Nanobody design against ribosomal protein uL10

The target is the bacterial large ribosomal subunit protein uL10: MRREQKVKEIDALTKRMEAAKAMIFTDYRGMKVSELNELRSKLRKEKSSLKVVKNRLMKLVLKAHGLENLSTYFTGPTALISSESDPVSPAKIVMAFAKDHANLILKGGYLDGSALTANDIDKLSKMPSREELLARALASMSAPATNMAGVLAAIPRKLVYALNAIKESKQQ

The starting nanobody, numbered sequentially along the chain: QVQLQESGGGLVQPGGSLRLSCAASGSDFEYYFLGWYRQPPGKQREWVATISPMGRPIYADSVKGRFAISRDNAKNTVYLQMNDLKPEDTAVYYCNALFDDDDSWGQGTQVTVSS

Co-folded model of the target and the binder:
Amino acid sequence: MRREQKVKEIDALTKRMEAAKAMIFTDYRGMKVSELNELRSKLRKEKSSLKVVKNRLMKLVLKAHGLENLSTYFTGPTALISSESDPVSPAKIVMAFAKDHANLILKGGYLDGSALTANDIDKLSKMPSREELLARALASMSAPATNMAGVLAAIPRKLVYALNAIKESKQQ
Amino acid sequence: QVQLQESGGGLVQPGGSLRLSCAASGSDFEYYFLGWYRQPPGKQREWVATISPMGRPIYADSVKGRFAISRDNAKNTVYLQMNDLKPEDTAVYYCNALFDDDDSWGQGTQVTVSS
């Protein structure tokens, strides 16, 4: 691989790492292509992705970001799982997939500037996801009808006042 | 391997600004990650900022919003603009160039933030 191609791959890895809220590092040696594609599909449904990385290039990116302590995870076949928004959903997917597929082995991860062990990823997988927290919030908003009626009634009145004020000032 | 020379350090009051420069000698400067590290008195060296070969800056949380890294490939130079300096920013600042097997360091420049 020539230096120009290395720089392009390094830039792509750098962009992925900067955009990621969380990263999970896995060993995928011995997994079938069909198994990897199944995992990719599950991750994609939760706005996460899987990328098989060239360890040497990933180590350069980590070193350049002051994360050389993570370089030990990048020995042997490594897949990088990342999410831009939710650290919990990819952890849940990976932990569940690993129980059914012995060849997927967690190495560790990275969350918000901190290295995670495989045990930390397991703990993360047991927390409520962003979607679960949102669903709980929406269910709570639905339960007390009196409170919701007051909020809904206030919104239309504010819109009517705003629209009337604009119409009167401009004869809109 | 590239050779690096830092400059621009000095004494500054809290809230002040400094601009560090690091001149590189050698070929293929455009392929390097260029970074700044610092060693506060009595502490271990810590990462401050990096700029990728494609010009993407990356910062440690402690300096984000106050420091700006940039590079000029035509001059083989990387810069660190340090604004709103605090006493905890006092350190020897080192320039680093990283690509492939080349992990090169400068000699360092002292920055002292004191009232």

All structures and binding effects described here were computed, and none was measured.

The first design carried I58→M + F99→D. The binder's I58, in CDR2, rested against the target's H65, and F99, in CDR3, against its R3. Against the target, this form was predicted to perform better than the starting nanobody, and it became the best design so far. M58 reached the target's M17 and E18 as well as H65, while D99 only grazed its R3 and L60. The longer reach may have helped, as may an acid near a basic patch, but the effects could not be separated.

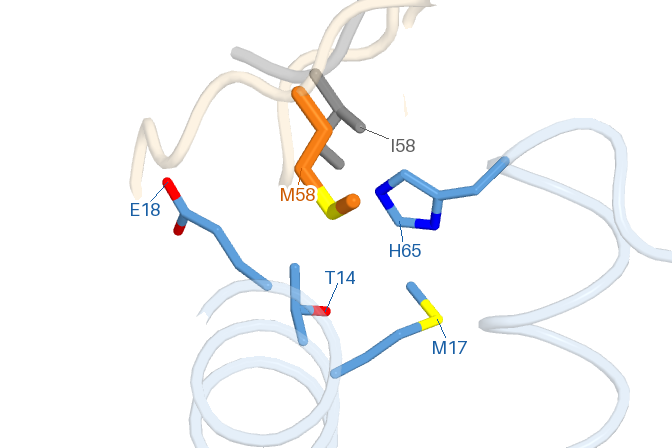
I58→M beside the target's T14, M17, E18 and H65, with the old side chain gray, the new one orange and target residues blue. Each close-up shows one of several predicted models, with close polar atoms joined by dashes; the text goes by what most predictions agree on, which may be fewer bonds.

Next came D28→W in CDR1, where the aspartate formed a salt bridge with the target's R3. Bearing this substitution, the binder was predicted to bind less strongly than the best design so far. The tryptophan still lay against R3, but that contact apparently did not make up for the lost charge pairing.

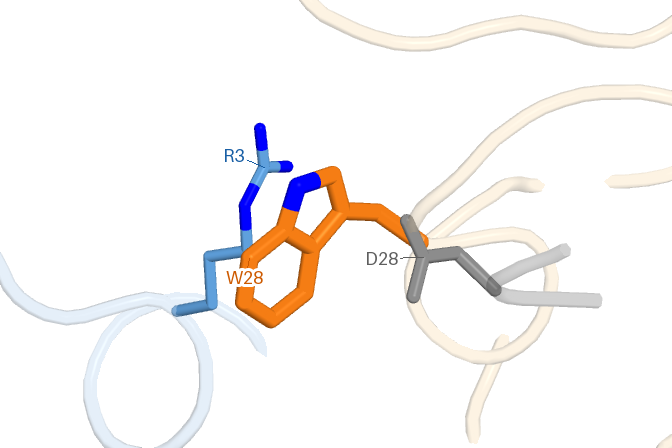
D28→W beside the target's R3.

T50→Y + R56→Y changed CDR2. T50 hydrogen-bonded to the backbone of the target's A64, while the binder's R56 formed salt bridges with the target's D11 and E18 and lay along T14 and K15. Of the two, the best design so far was the better predicted binder by a wide margin. The variant could not be placed reliably on the target. A ring may not fit where the small threonine sat, though either change could have been responsible.

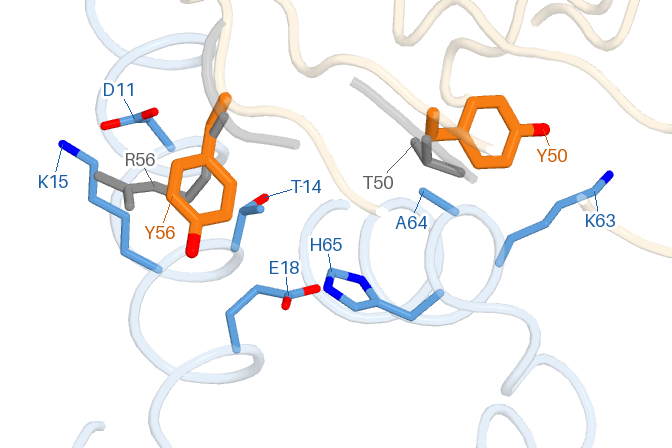
T50→Y + R56→Y with the target's D11, T14, K15, E18, K63, A64 and H65.

In P53→L + M58→I, the CDR2 proline had touched the target's V7, and the methionine its M17, E18 and H65. With these changes, the computed verdict was a large impairment. L53 added contact with the target's I10, while I58 lost M17, and the binder's F33 and T50 lost H65. Removing the proline may have disturbed the loop, but this pair did not isolate that effect.

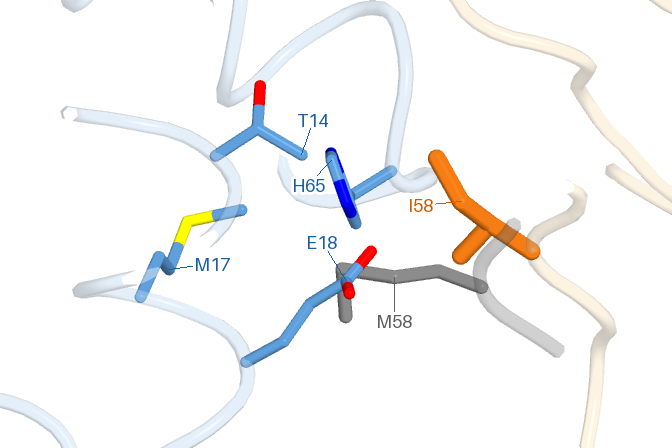
M58→I with the target's T14, M17, E18 and H65.

D28→A shortened the side chain that paired with the target's R3. This form was predicted to perform worse than the best design so far. Alanine hardly reached R3. As with tryptophan, the missing salt bridge was a likely cost.

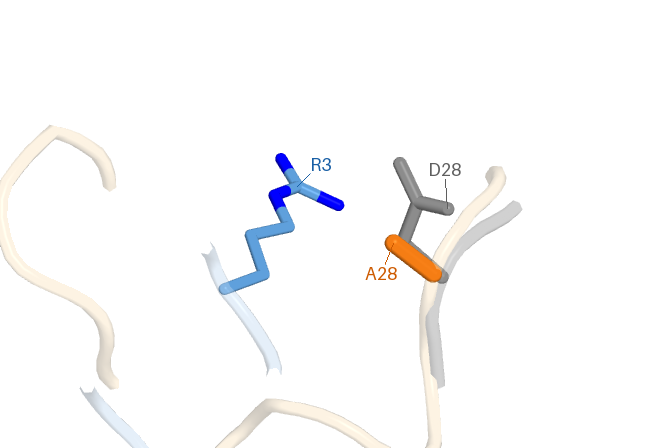
D28→A next to the target's R3.

The next design was F33→W + R56→H. F33, in CDR1, sat among the target's I10, L60, V61, A64 and H65, and the binder's R56 bridged to D11 and E18. With these substitutions, the binder was expected to bind far less strongly. No dependable complex emerged. Tryptophan may have been too large for that hydrophobic patch, although the histidine's share was unknown.

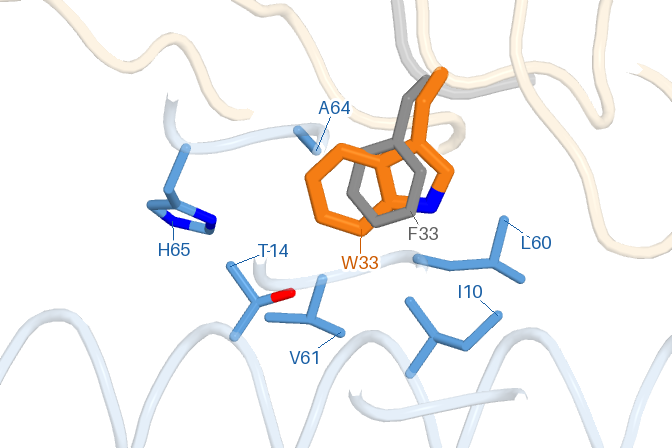
F33→W among the target's I10, T14, L60, V61, A64 and H65.

F33→K + R56→K put lysines in place of the same ring and the same arginine. Between this variant and the best design so far, the prediction strongly favored the latter. The binding position was again uncertain. Burying a charge among nonpolar side chains is costly, which made K33 a plausible cause, though an unproven one.

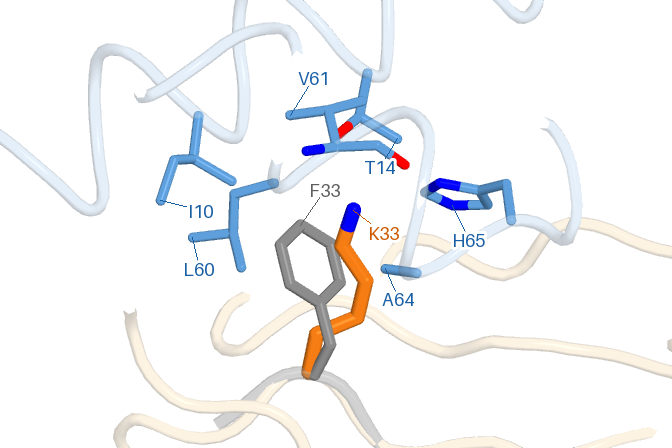
F33→K, laid onto the earlier design's pose, with the target's I10, T14, L60, V61, A64 and H65.

F33→E + P57→Y replaced the ring on the hydrophobic patch and a CDR2 proline that only brushed the target's E18. The predicted result was a severe impairment. This variant had no well-defined placement either. A buried acid would face the same penalty as lysine, and losing P57 could also have altered the backbone.

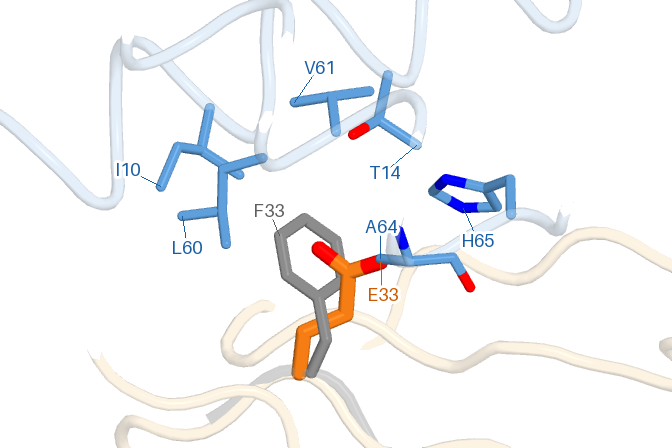
F33→E, laid onto the earlier design's pose, with the target's I10, T14, L60, V61, A64 and H65.

F33→Y + D101→G added a hydroxyl to that ring and removed a CDR3 side chain with no steady target contact. In the model, this form performed worse than the best design so far. Y33 hydrogen-bonded to the target's T14 but lost V61 and H65, and the binder's Y37 lost its bond to the backbone of the target's K63. The hydroxyl may have shifted the ring, or glycine may have loosened CDR3.

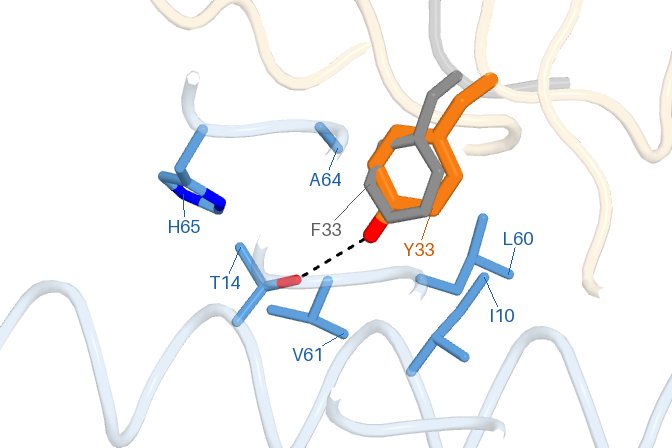
F33→Y with the target's I10, T14, L60, V61, A64 and H65.

P53→I changed only the proline lying against the target's V7. Bearing it, the binder was predicted to bind much less strongly. Isoleucine kept the V7 contact, but the binder's F33 lost the target's V61 and H65, and Y37 lost its backbone hydrogen bond. This suggested that the compact, rigid proline helped seat the rest of the interface.

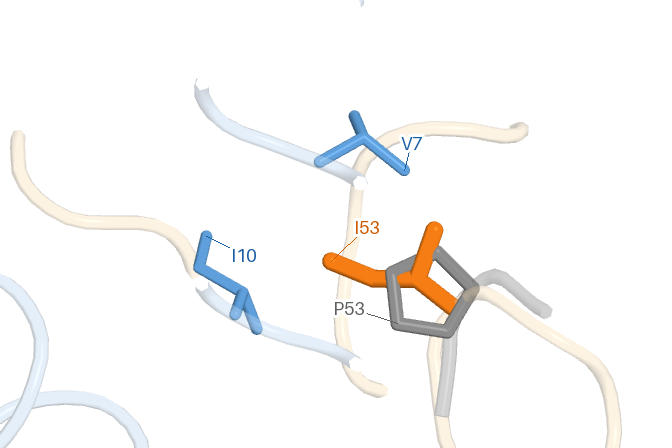
P53→I beside the target's V7 and I10.

P53→Y put an aromatic ring at the same contact with the target's V7. Of the two, the best design so far was by far the better predicted binder. Y53 touched the target's V7 and I10 and hydrogen-bonded to the V7 backbone, yet the binder's F33 again lost V61 and H65. Local gains seemed to come at the expense of the wider fit.

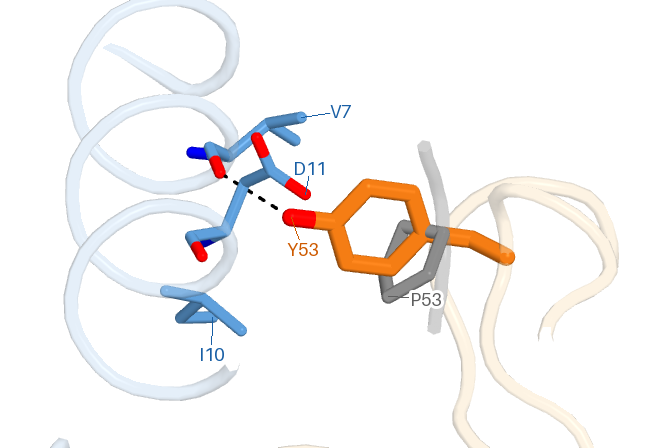
P53→Y with the target's V7, I10 and D11.

D28→V + R56→N removed the binder's salt bridges to the target's R3 and to its D11 and E18. The computed verdict was essentially no change, and the best design so far was kept. V28 lay against R3, and N56 hydrogen-bonded to D11. Since the single changes at position 28 had hurt, asparagine may have offset a loss there, perhaps by removing a positive charge from beside the target's K15.

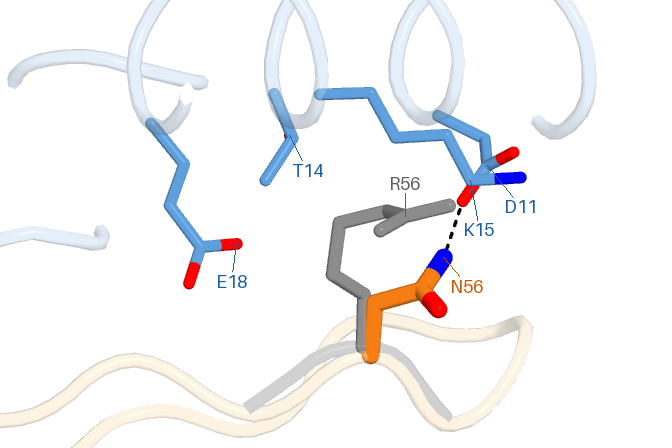
R56→N with the target's D11, T14, K15 and E18.

L98→I altered a CDR3 leucine that contacted the target's L60, K63 and A64. This form was predicted to perform worse than the best design so far. I98 lost A64, and the binder's F33 lost the target's V61 and H65. The two side chains are the same size, so branching nearer the backbone probably spoiled the fit.

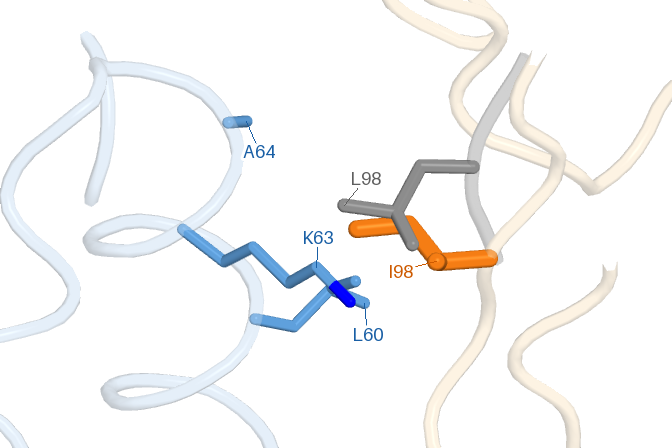
L98→I against the target's L60, K63 and A64.

D28→E + R56→K preserved the charges of the binder residues paired with the target's R3 and with its D11 and E18. With these substitutions, the binder was predicted to bind far less strongly. E28 kept its salt bridge, but K56 made no steady contact, and F33 lost the target's V61 and H65. Matching the charges was apparently not enough, and either change could have upset the geometry.

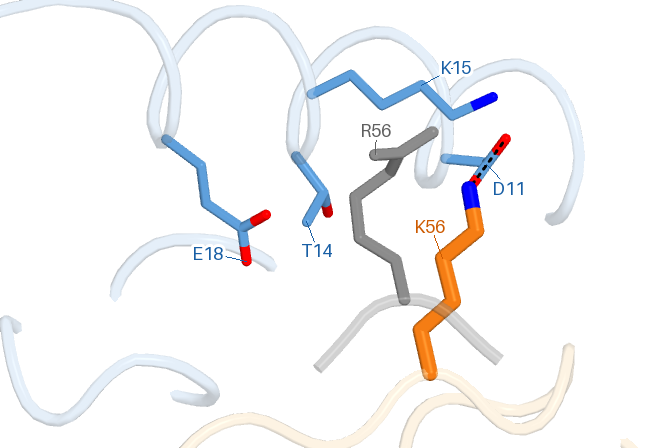
R56→K with the target's D11, T14, K15 and E18.

R56→T + M58→I replaced the arginine spanning the target's D11, T14, K15 and E18 and the methionine touching its M17, E18 and H65. Of the two, the variant was the better predicted binder, and it became the best design so far. T56 hydrogen-bonded to D11 and lay against T14 and K15, while I58 kept E18 and H65. The binder's S52 also gained a hydrogen bond to the target's D11, and M54 reached its K8. A short, neutral residue may have let CDR2 settle without repelling K15, though neither change was tested alone.

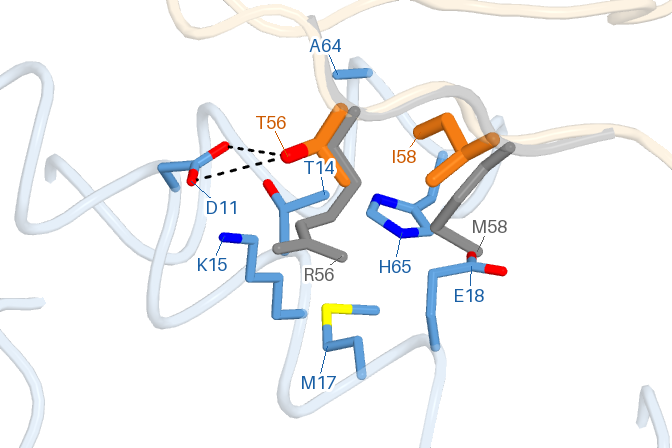
R56→T + M58→I with the target's D11, T14, K15, M17, E18, A64 and H65.

On this new background came P53→D + L98→A. The proline touched the target's V7 and I10, and the leucine its L60, K63 and A64. The predicted effect was a large impairment. No reliable binding position was found. Both positions had already proved sensitive, and a charge against nonpolar residues or a gap left by alanine could each explain the result.

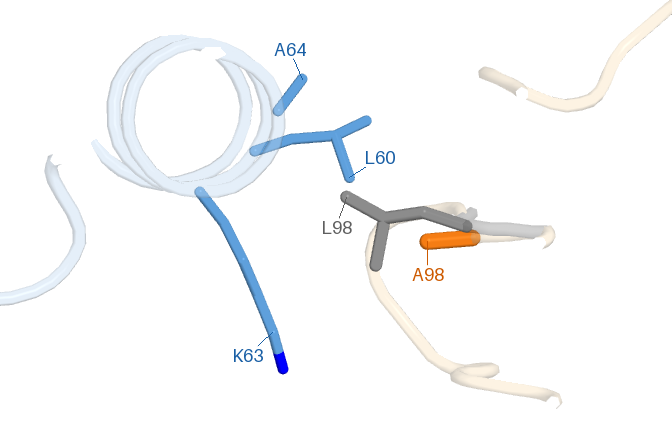
L98→A, laid onto the earlier design's pose, with the target's L60, K63 and A64.

In Y31→Q + D100→N, the CDR1 tyrosine had rested on the target's R3 and V7, and the CDR3 aspartate had formed salt bridges with the target's K6 and R56. This form was expected to perform worse than the best design so far. Q31 made only glancing contact, while N100 hydrogen-bonded to the target's K6 and the backbone of its R56. Lost aromatic contact, lost charge pairing or both probably accounted for the decline.

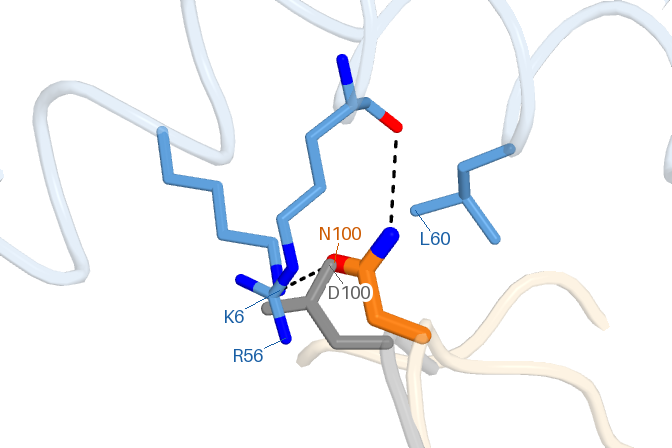
D100→N with the target's K6, R56 and L60.

S52→T added a methyl group to the CDR2 serine that hydrogen-bonded to the target's D11. Bearing this substitution, the binder was predicted to bind more strongly, and the change was kept. T52 retained the hydrogen bond and also touched the target's T14. The methyl likely filled a small space without displacing the hydroxyl.

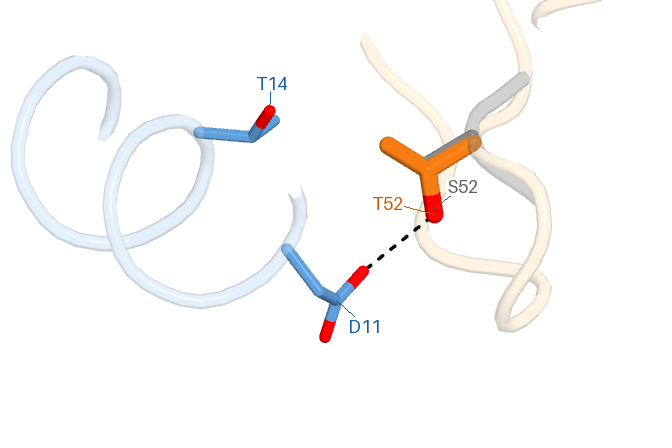
S52→T beside the target's D11 and T14.

That design was the best overall, with a confidently modelled interface and far better predicted binding than the start. It differed from the starting nanobody by S52→T + R56→T + F99→D, since position 58 had returned to isoleucine.

Its sequence: QVQLQESGGGLVQPGGSLRLSCAASGSDFEYYFLGWYRQPPGKQREWVATITPMGTPIYADSVKGRFAISRDNAKNTVYLQMNDLKPEDTAVYYCNALDDDDDSWGQGTQVTVSS

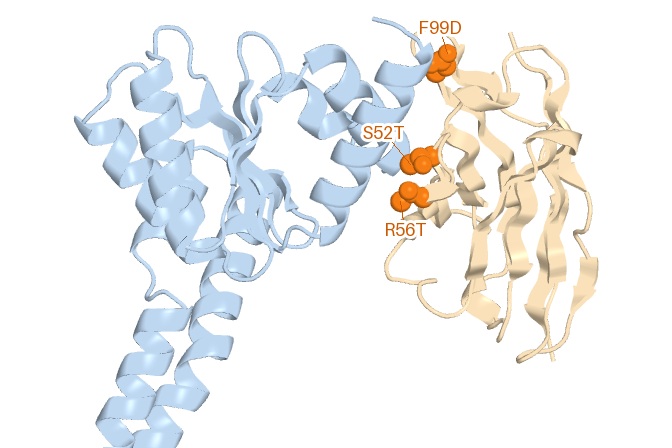
The final complex, with the target pale blue, the binder pale orange and the side chains that differ from the start as orange spheres.

On this helical face of uL10, the predictions favored a closely fitted hydrophobic center. The binder's F33 covered the target's I10, L60, V61 and A64, with L98 alongside on L60, K63 and A64, and P53 and Y31 against V7. The binder's W47 and T50 hydrogen-bonded to the backbone of the target's A64, and I58 lay against its E18 and H65. The evidence for keeping P53 and L98 came from single changes, whereas F33, Y31 and T50 were only changed in pairs.

Around that center, the predictions favored acids facing the target's basic residues. In the final model, the binder's D28 paired with the target's R3, D99 with R3 and K6, D100 with K6 and R56, and D103 with K63. Near the target's D11, they favored small, neutral hydrogen-bonding side chains, with threonine at binder positions 52 and 56.

The predictions argued against replacing P53, reshaping L98 or removing the acid at 28 on its own, and more tentatively against extra bulk at 33 or 50 and any charge at 33. New contacts tended not to pay when the hydrophobic center lost its fit.